Q: Which surface of the target does the binder cover?
A: It covers a patch that runs from an exposed loop, across the edge of a strand, to a second region rich in charged residues. The target is a DUF4362 domain-containing protein from Bacillus weihaiensis, and the binder is a 91-residue minibinder.

Target sequence: MNENELSRGVSSDFIPSVEDIVDSHGDIRNLETFFTYLEKVSEKVPETIRVVKYTTEGAPIIHDLAYDGENHIISTIDSTRDEFGQGDISRAICKSIEKEEMVDRTDYSLSGCDVVEHDRLILVEWE
Starting binder sequence: MRILEVKEYGDTVSILFEVNGKKFHKIVSRRFYERILKILDENGGKVEKAKDSLKELAKATKMPSHFLLEYKGEVYFVDIEKGNIEIKRVQ

This is the structural model for those sequences.
Amino acid sequence: MNENELSRGVSSDFIPSVEDIVDSHGDIRNLETFFTYLEKVSEKVPETIRVVKYTTEGAPIIHDLAYDGENHIISTIDSTRDEFGQGDISRAICKSIEKEEMVDRTDYSLSGCDVVEHDRLILVEWE
Amino acid sequence: MRILEVKEYGDTVSILFEVNGKKFHKIVSRRFYERILKILDENGGKVEKAKDSLKELAKATKMPSHFLLEYKGEVYFVDIEKGNIEIKRVQ
């Protein structure tokens, strides 16, 4: 048992769960989970997902999207591990996820949020 | 190398860009992005003069990464390596 190797492997503040959507600078793990979520929203079935993104400095930004089964998505952005950010947890109530198809990519964005900073890209799907 | 889109979301800057045919969506903390710009500004855009300031900033970085930014009409490649940040103007 090597304590130094365990320390290096655990030195990260946050380890995503196996089911989390993880966006490594455009390389997305569990993208199918995101599409299943969109289907659940269209069927008015409550569901929550977690999208983890990393800043270029290496800090995880944790974005939870909780659909209530009705008309709202509760958006929670946890930036507490980002030394260069505000370092807080921000919450908004949002109306929808919008899809914008382009030639070389599709953008998925939160829309209609009561905190305007949550009106942002969730994921970019490249062709 | 080209920038496709830059958007600010309060505490982060979302940058979509292309390098050698590969496309990226990167999130940069707004304060980190601003400190890069400030270092460039303090050195008159002369990246060779910014080396010590960039090395100091690199102490707060946790992983290799890269992104493009625009400063005074020019596009720069920012390369985050272990213990160092290098900036080069794009040809």

Q: What does the starting design do on that surface?
A: At one end, target F84 stands among the acidic residues E57, D82 and E83, and the binder's helices 1 and 2 pack against it. In the middle, binder strand 3 runs past target T55, T56 and E57, with a backbone-to-backbone H-bond from I27 to T56. At the other end lie target D104, R105, R120, V124 and W126, met by binder residues such as E5, Y9, L16 and K23. Every structure and every effect described here comes from computation; nothing has been tested in the laboratory.

Q: May I ask you to tell me whether the I27->L + R35->Y variant is predicted to bind the target less or more avidly than the starting design?
A: Less avidly, by a large predicted margin, so both substitutions are dropped. Binder I27, in strand 3, packs on target T55; L27 keeps the backbone bond to T56 but touches K53 instead. R35, in helix 1, packs on target F84, and Y35 does too. Elsewhere, binder D11 loses its salt bridge with target R120, and that lost charge pair may contribute. The two substitutions came together, so neither can be blamed alone.

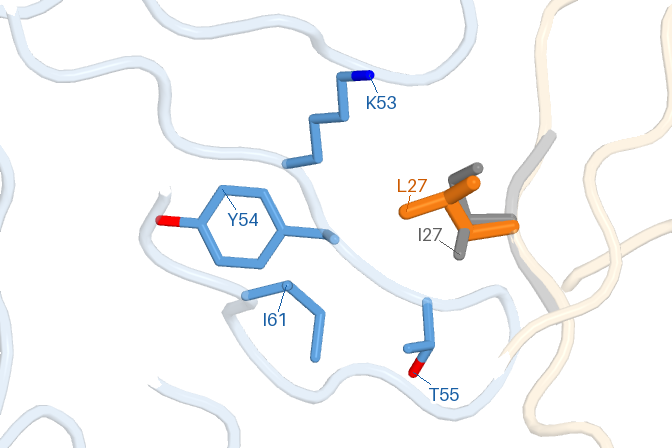
I27->L in close-up, with the old side chain gray, the new one orange, and target residues K53, Y54, T55 and I61 blue. Only one of the repeated predictions is pictured each time, with dashes for its possible hydrogen bonds; the description keeps to bonds found in a majority of the models.

Q: Is predicted binding lost with F24->M?
A: Yes, it declines sharply, and F24 stays. This strand 3 residue only grazes target H25 and W126. With M24 the model finds no placement it can trust, so contacts cannot explain the drop. Methionine lacks an aromatic ring, which may matter here.

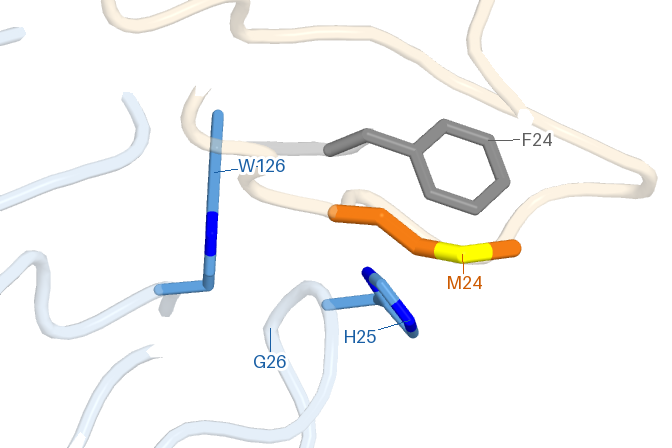
F24->M in close-up, with target residues H25, G26 and W126.

Q: How would you classify the predicted effect of S29->N + A60->H on interface affinity: enhancing, neutral, or detrimental?
A: Enhancing, and both substitutions are carried forward. Binder S29, in strand 3, makes a backbone H-bond to target E57, further H-bonds to E57 and D82, and packs on F84. N29 keeps all of this except the second bond to E57. A60, in helix 2, packs on target F84, as does H60, whose larger ring may offer more surface. This step alone cannot divide the credit.

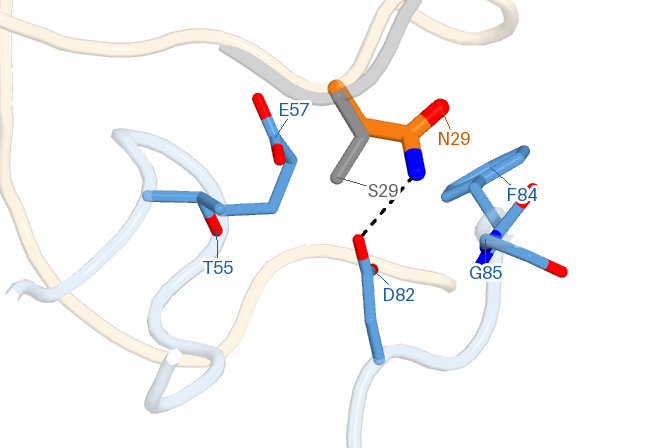
S29->N in close-up, with target residues T55, E57, D82, F84 and G85.

Q: Tighter or looser predicted binding after K23->W + N29->R + T61->Y?
A: Looser, by a wide margin, so the best design so far is unchanged. It has K23, in strand 3, in a salt bridge with target D104 and packed on W126. N29 bonds to target E57 and D82, while T61, in a loop, just grazes E57. The variant has no reliable modelled pose, so its new contacts are unknown. Replacing K23 removes a positive charge facing D104, a possible reason, but the three substitutions cannot be separated.

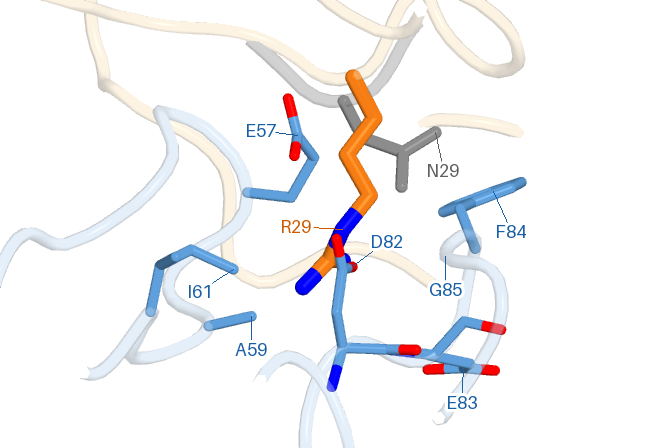
N29->R in close-up, the variant laid onto the earlier design's pose, with target residues E57, A59, I61, D82, E83, F84 and G85.

Q: When you have a moment, I would like to know how the N29->S variant, which restores the starting residue, compares with the best design so far in its predicted affinity for the target.
A: It outperforms that design, and S29 is carried forward. The backbone H-bond to target E57 and the bond to D82 remain. S29 gives up N29's packing on F84 but gains an H-bond to that residue's backbone, so a small hydroxyl side chain may suit this spot better. The design now differs from the starting one only by A60->H, which isolates that substitution: the predictions favor H60 over A60 when S29 is present.

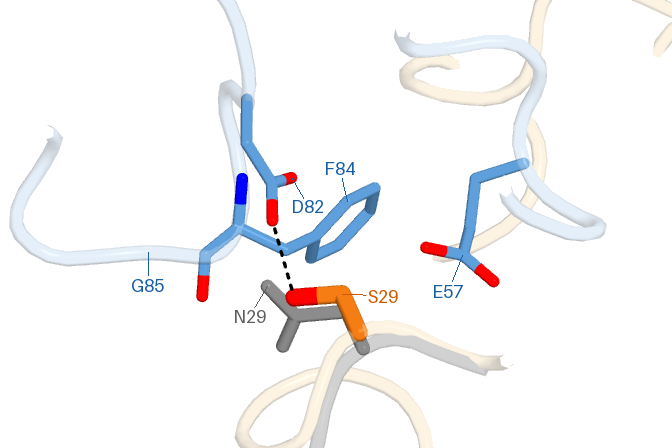
N29->S in close-up, with target residues E57, D82, F84 and G85.

Q: Does the K26->N variant bind the target less or more avidly than the best design so far, by prediction?
A: Less avidly, by a clear though not extreme margin, so K26 stays. K26, in strand 3, packs on target H25 and T56, and N26 touches the same two. Nearby, binder I27 loses target I61, and S29 exchanges its bond to the F84 backbone for one to E57. The contacts at the site do not explain the loss; asparagine's shorter, uncharged side chain may be a reason.

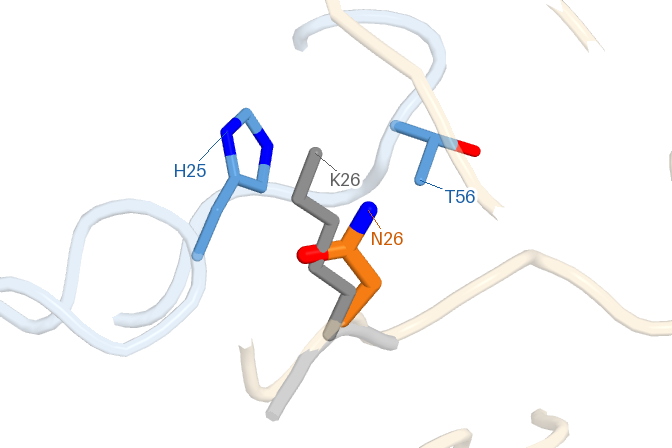
K26->N in close-up, with target residues H25 and T56.

Q: Is binding lost with E5->D + R31->A, according to the model?
A: Yes, predicted binding declines plainly, and neither substitution is kept. E5, in strand 1, forms a salt bridge with target R105 and sits close to D107, a like charge. D5 keeps the bridge and is no longer listed near D107. R31, in helix 1, packs on target F84; A31 still does, but a small alanine probably covers less of it. Binder H60 also loses its H-bond to target E83, while K62 gains a salt bridge there. The two changes remain unseparated.

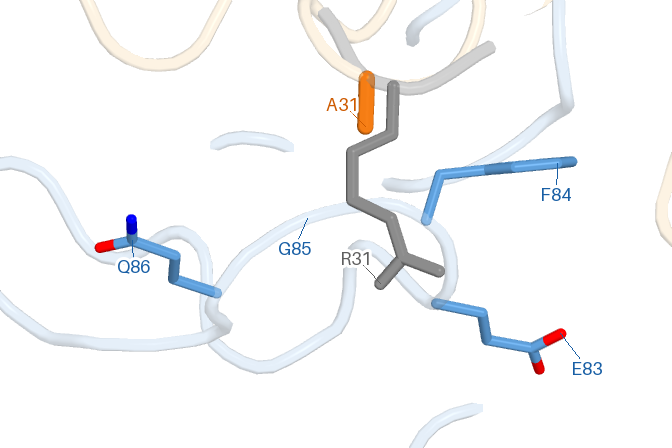
R31->A in close-up, with target residues E83, F84, G85 and Q86.

Q: What is the predicted effect of Y9->R + K49->P + M63->S on interface affinity: enhancing, neutral, or detrimental?
A: Detrimental, and strongly so; all three are dropped. Y9, in strand 1, packs on target R120 and H-bonds to the backbone of L121. R9 finds plenty to hold, including target E117, R120 and the backbone of D119. K49, in helix 2, has no steady target contact before or after. M63, in a loop, packs on target H25, Y54 and G58, whereas S63 touches nothing steadily. Serine's small size may leave that area uncovered, though the blame cannot be assigned to one substitution.

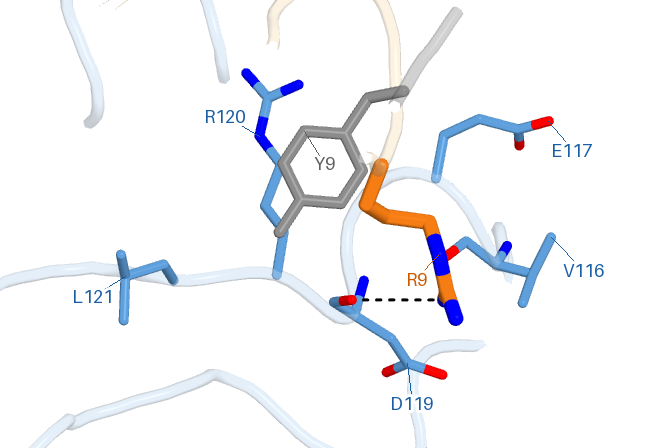
Y9->R in close-up, with target residues V116, E117, D119, R120 and L121.

Q: Tighter or looser predicted binding after S14->E?
A: Neither, really. The variant is predicted to bind about as well as the best design so far, and S14 is retained. In strand 2, S14 only brushes target L121, while E14 packs against it. Binder H25 loses its contact with that same L121, and K7 gains one. These small exchanges may roughly cancel, which would fit a tolerant position at the interface's edge.

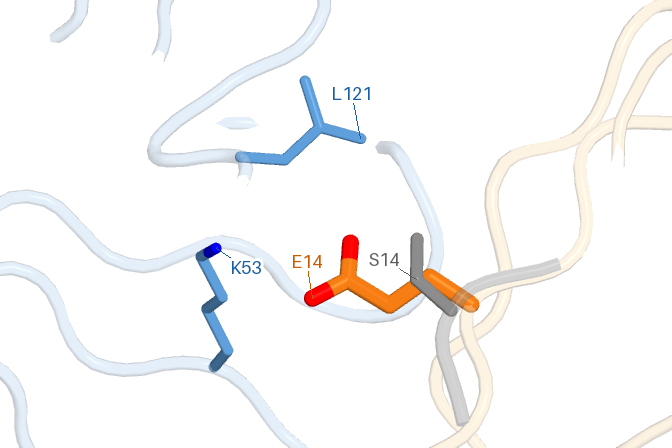
S14->E in close-up, with target residues K53 and L121.

Q: How does the I27->E + L57->M + K62->V variant compare with the best design so far in its predicted affinity for the target?
A: It falls far short, and nothing is carried forward. Binder I27 packs on target K53, Y54, T55 and I61. E27 gains a salt bridge with K53 and keeps the backbone bond to T56, but loses the other three neighbors. L57, in helix 2, packs on target F84, which M57 hardly reaches. V62, in a loop, keeps K62's backbone bond to E57 and its contact with G58. Putting a charge where I27 packed may cost more than the new bridge returns, but the substitutions are not isolated.

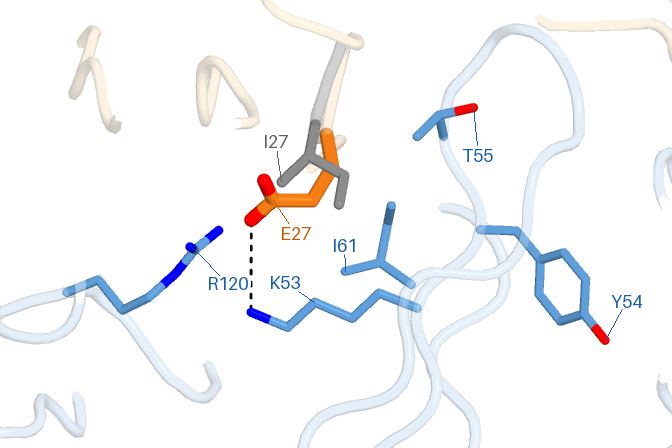
I27->E in close-up, with target residues K53, Y54, T55, I61 and R120.

Q: Would the Y9->W + F67->N variant bind the target less or more avidly than the best design so far, as modelled?
A: Less avidly, by a large predicted margin, so Y9 and F67 stay. Y9 packs on target R120 and bonds to the backbone of L121; F67, in strand 4, packs on target T56. The model gives no dependable pose for the variant, so the lost and gained contacts cannot be read. Asparagine is polar and smaller than phenylalanine, a possible weakness at 67, but W9 may share the blame.

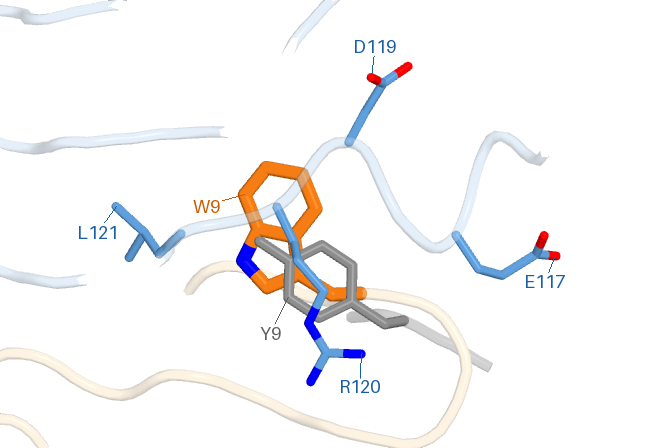
Y9->W in close-up, with target residues E117, D119, R120 and L121.

Q: Is predicted binding lost with G10->A + D11->G + L57->F?
A: Yes, it declines sharply, and all three substitutions are discarded. G10, in a loop, barely meets target E117, and A10 packs on V116 instead. Its neighbor D11 holds a salt bridge with target R120, which the uncharged G11 cannot make; this may be one reason for the drop. L57 packs on target F84, but F57 has no steady contact. The whole modelled pose shifts as well, so no single change can be held responsible.

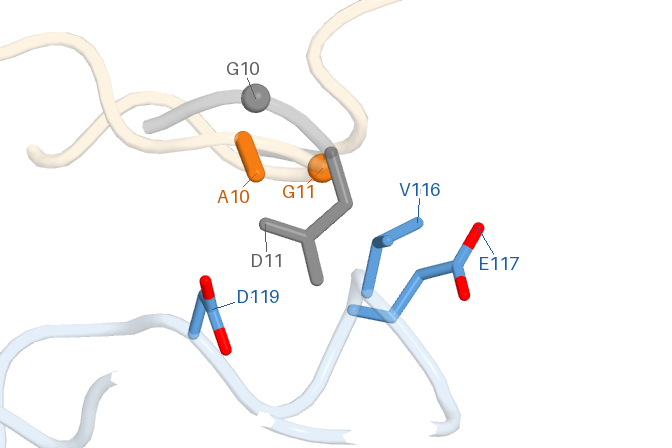
D11->G and G10->A in close-up, the old binder laid onto the new pose, with target residues V116, E117 and D119.

Q: Is the predicted effect of F32->L on interface affinity enhancing, neutral, or detrimental?
A: Detrimental, by a large margin, and F32 remains. Here a single substitution accounts for the whole change. F32, in helix 1, packs on target E57 and F84, and L32 packs on the same pair. Contact partners alone therefore do not explain the loss. Leucine is smaller and has no aromatic ring, so it probably makes a poorer partner for F84.

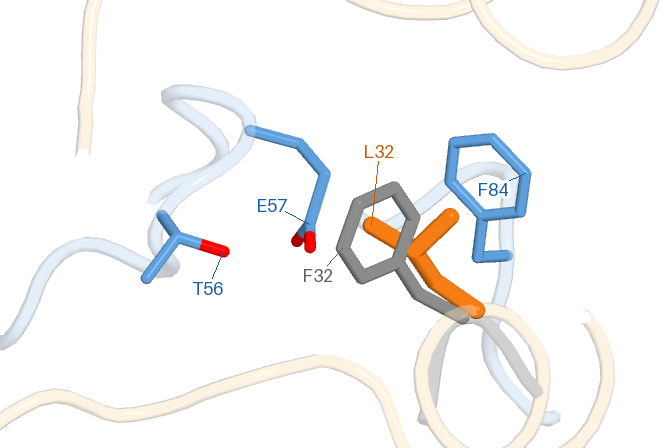
F32->L in close-up, with target residues T56, E57 and F84.

Q: Tighter or looser binding after Y9->E + F24->I, by prediction?
A: Looser, plainly but not drastically, so both original residues are kept. E9 still packs on target R120 and bonds to the backbone of L121, and its own backbone adds an H-bond to R120. I24 grazes target W126 but no longer H25. Binder K7 also gains a salt bridge with target D107. The contacts look adequate and do not explain the decline; losing two aromatic rings may matter, with the shares unknown.

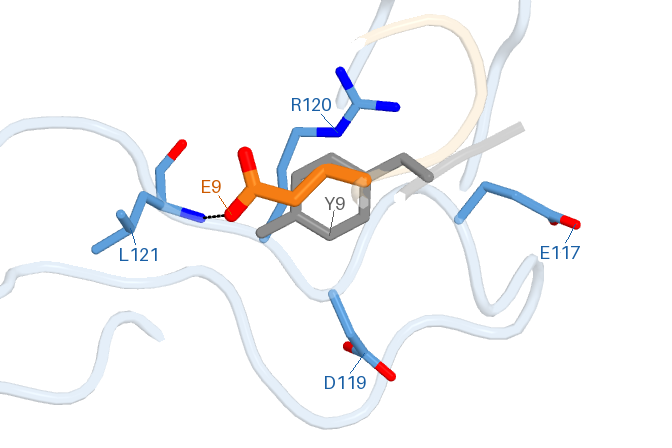
Y9->E in close-up, with target residues E117, D119, R120 and L121.

Q: I would also like to know how the S14->V + S29->L variant compares with the best design so far in predicted affinity.
A: It falls far short of it, and both serines stay. S14 only skims target L121. S29 makes a backbone H-bond to target E57, and H-bonds to D82 and to the backbone of F84. The variant has no trustworthy modelled pose, so its contacts are unknown. Leucine has no polar group to replace the S29 side chain's H-bonds, a likely handicap, although V14 is not cleared.

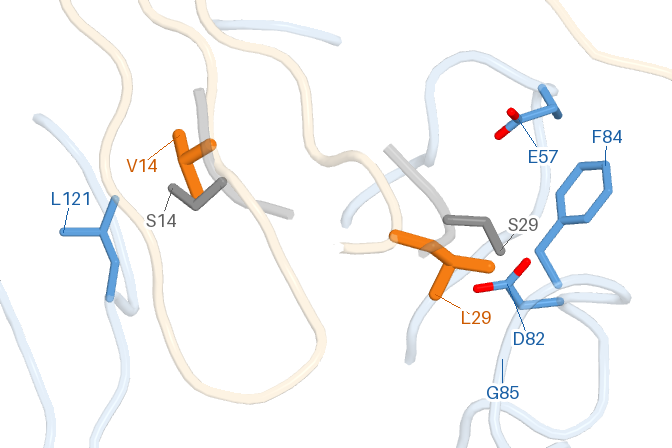
S29->L and S14->V in close-up, with target residues E57, D82, F84, G85 and L121.

Q: May I ask whether the G10->P + L16->F + R30->N variant is predicted to bind the target less or more avidly than the best design so far?
A: More avidly, and all three substitutions are carried forward. P10 packs on target E117, which G10 barely met. L16, in strand 2, packs on target R105, V124 and W126; F16 keeps these and adds L121, perhaps because its side chain is larger. N30, in helix 1, grazes target F84 and G85, where R30 had no steady contact. K7 gains a salt bridge with target D107, while binder L4 loses W126. The gain belongs to the trio, not to any one member.

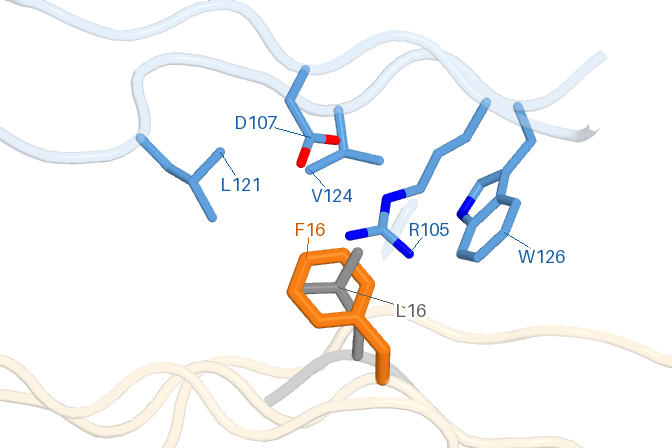
L16->F in close-up, with target residues R105, D107, L121, V124 and W126.

Q: Is predicted binding lost with F32->L in this new background?
A: Yes, it declines sharply again, and F32 stays. As before, L32 packs on the same target residues as F32, E57 and F84. The one listed loss lies elsewhere: binder S65 no longer H-bonds to target H25. The repeat suggests that the preference for phenylalanine does not depend on the three newly accepted substitutions. The smaller, non-aromatic side chain remains the likeliest reason.

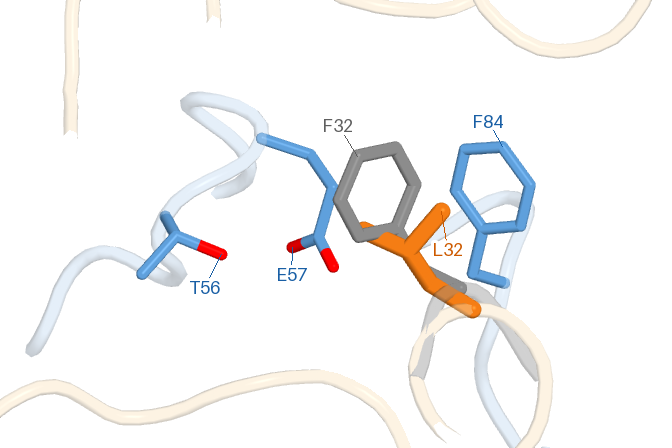
F32->L in close-up on the updated design, with target residues T56, E57 and F84.

Q: And F32->H: enhancing, neutral, or detrimental for predicted affinity?
A: Detrimental, again by a large margin, so F32 is retained. H32 still packs on target E57 and F84 and even gains an H-bond to E57. Binder H60, however, stops packing on target E83, and S65 loses its bond to target H25. Histidine has an aromatic ring, but a smaller and more polar one than phenylalanine's. An added H-bond apparently does not make up for that.

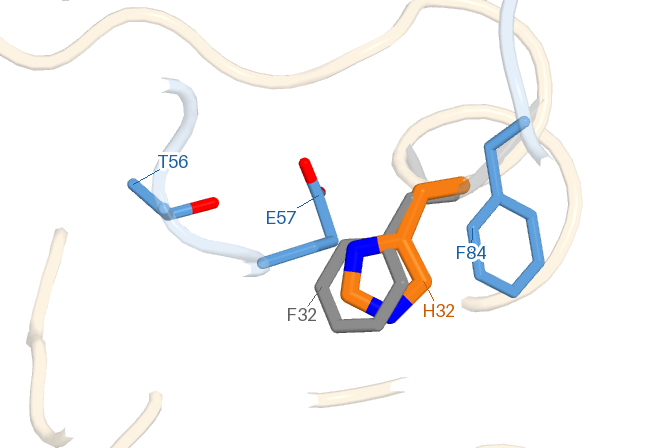
F32->H in close-up, with target residues T56, E57 and F84.

Q: Tighter or looser predicted binding after K23->I + R31->F + L57->Y?
A: Looser, by a wide margin, and the three substitutions are dropped. I23 still packs on target W126 but loses K23's salt bridge with D104. R31 has a backbone-to-backbone H-bond with target F84, and its side chain bonds to the backbone of G85; F31 only packs, on F84, G85 and Q86. Y57 stays against target F84, as L57 did. Swapping two charged side chains for greasy ones may be costly here, but the effects are not separated.

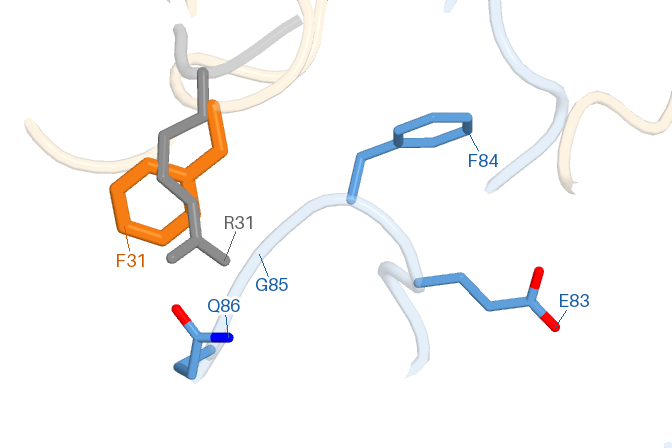
R31->F in close-up, with target residues E83, F84, G85 and Q86.

Q: Which design is the overall best, and how does it differ from the start?
A: It is the one carrying G10->P, L16->F, R30->N and A60->H, and it is predicted to bind far better than the starting design.

Best design sequence: MRILEVKEYPDTVSIFFEVNGKKFHKIVSNRFYERILKILDENGGKVEKAKDSLKELAKHTKMPSHFLLEYKGEVYFVDIEKGNIEIKRVQ

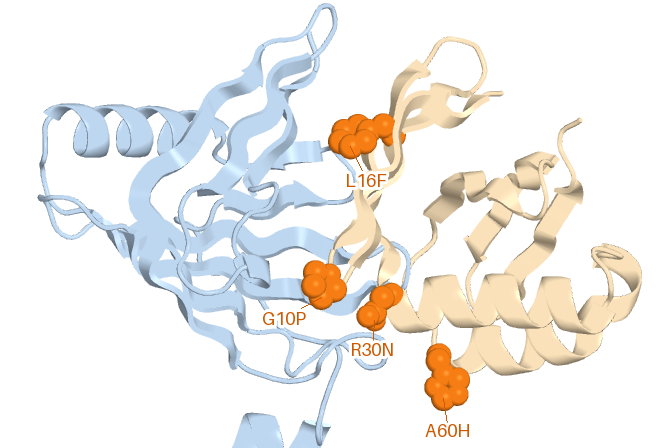
The whole final complex, with the target pale blue, the binder pale orange, and the side chains that differ from the start as orange spheres.

Q: What does this target want from a binder?
A: Around target F84, the predictions favor a large, greasy aromatic at binder position 32. This is the firmest lesson, since leucine fails twice and histidine once, each as a lone substitution. H60 beside it is also favored over alanine, and in the final model it bonds to target E83. L57 and R31 look worth keeping, though their replacements were only tried in company.

Along the central strand, position 29 favors a small polar side chain: serine beats asparagine directly, while arginine and leucine appear only in losing combinations. K26 is preferred to asparagine, and I27 is best left alone, with less certainty because its replacements were never tested singly. F24 deserves care despite its slight target contact, as methionine alone costs a great deal in the model.

At the charged end, the predictions favor keeping K23 opposite target D104, D11 opposite R120, and E5 opposite R105. Y9 also looks valuable, since arginine, tryptophan and glutamate all sit in weaker variants, but each had a companion. F16 broadens contact with target L121, V124 and W126, and P10 meets E117; both arrived with N30, so their separate worth is open. Position 14 tolerates glutamate.

What to avoid, then, is shrinking or polarizing the aromatic at 32, placing bulk at 29, or giving up charges that face opposite charges. A new H-bond or salt bridge is no guarantee: H32 and E27 each gain one, yet both belong to variants predicted to bind far worse.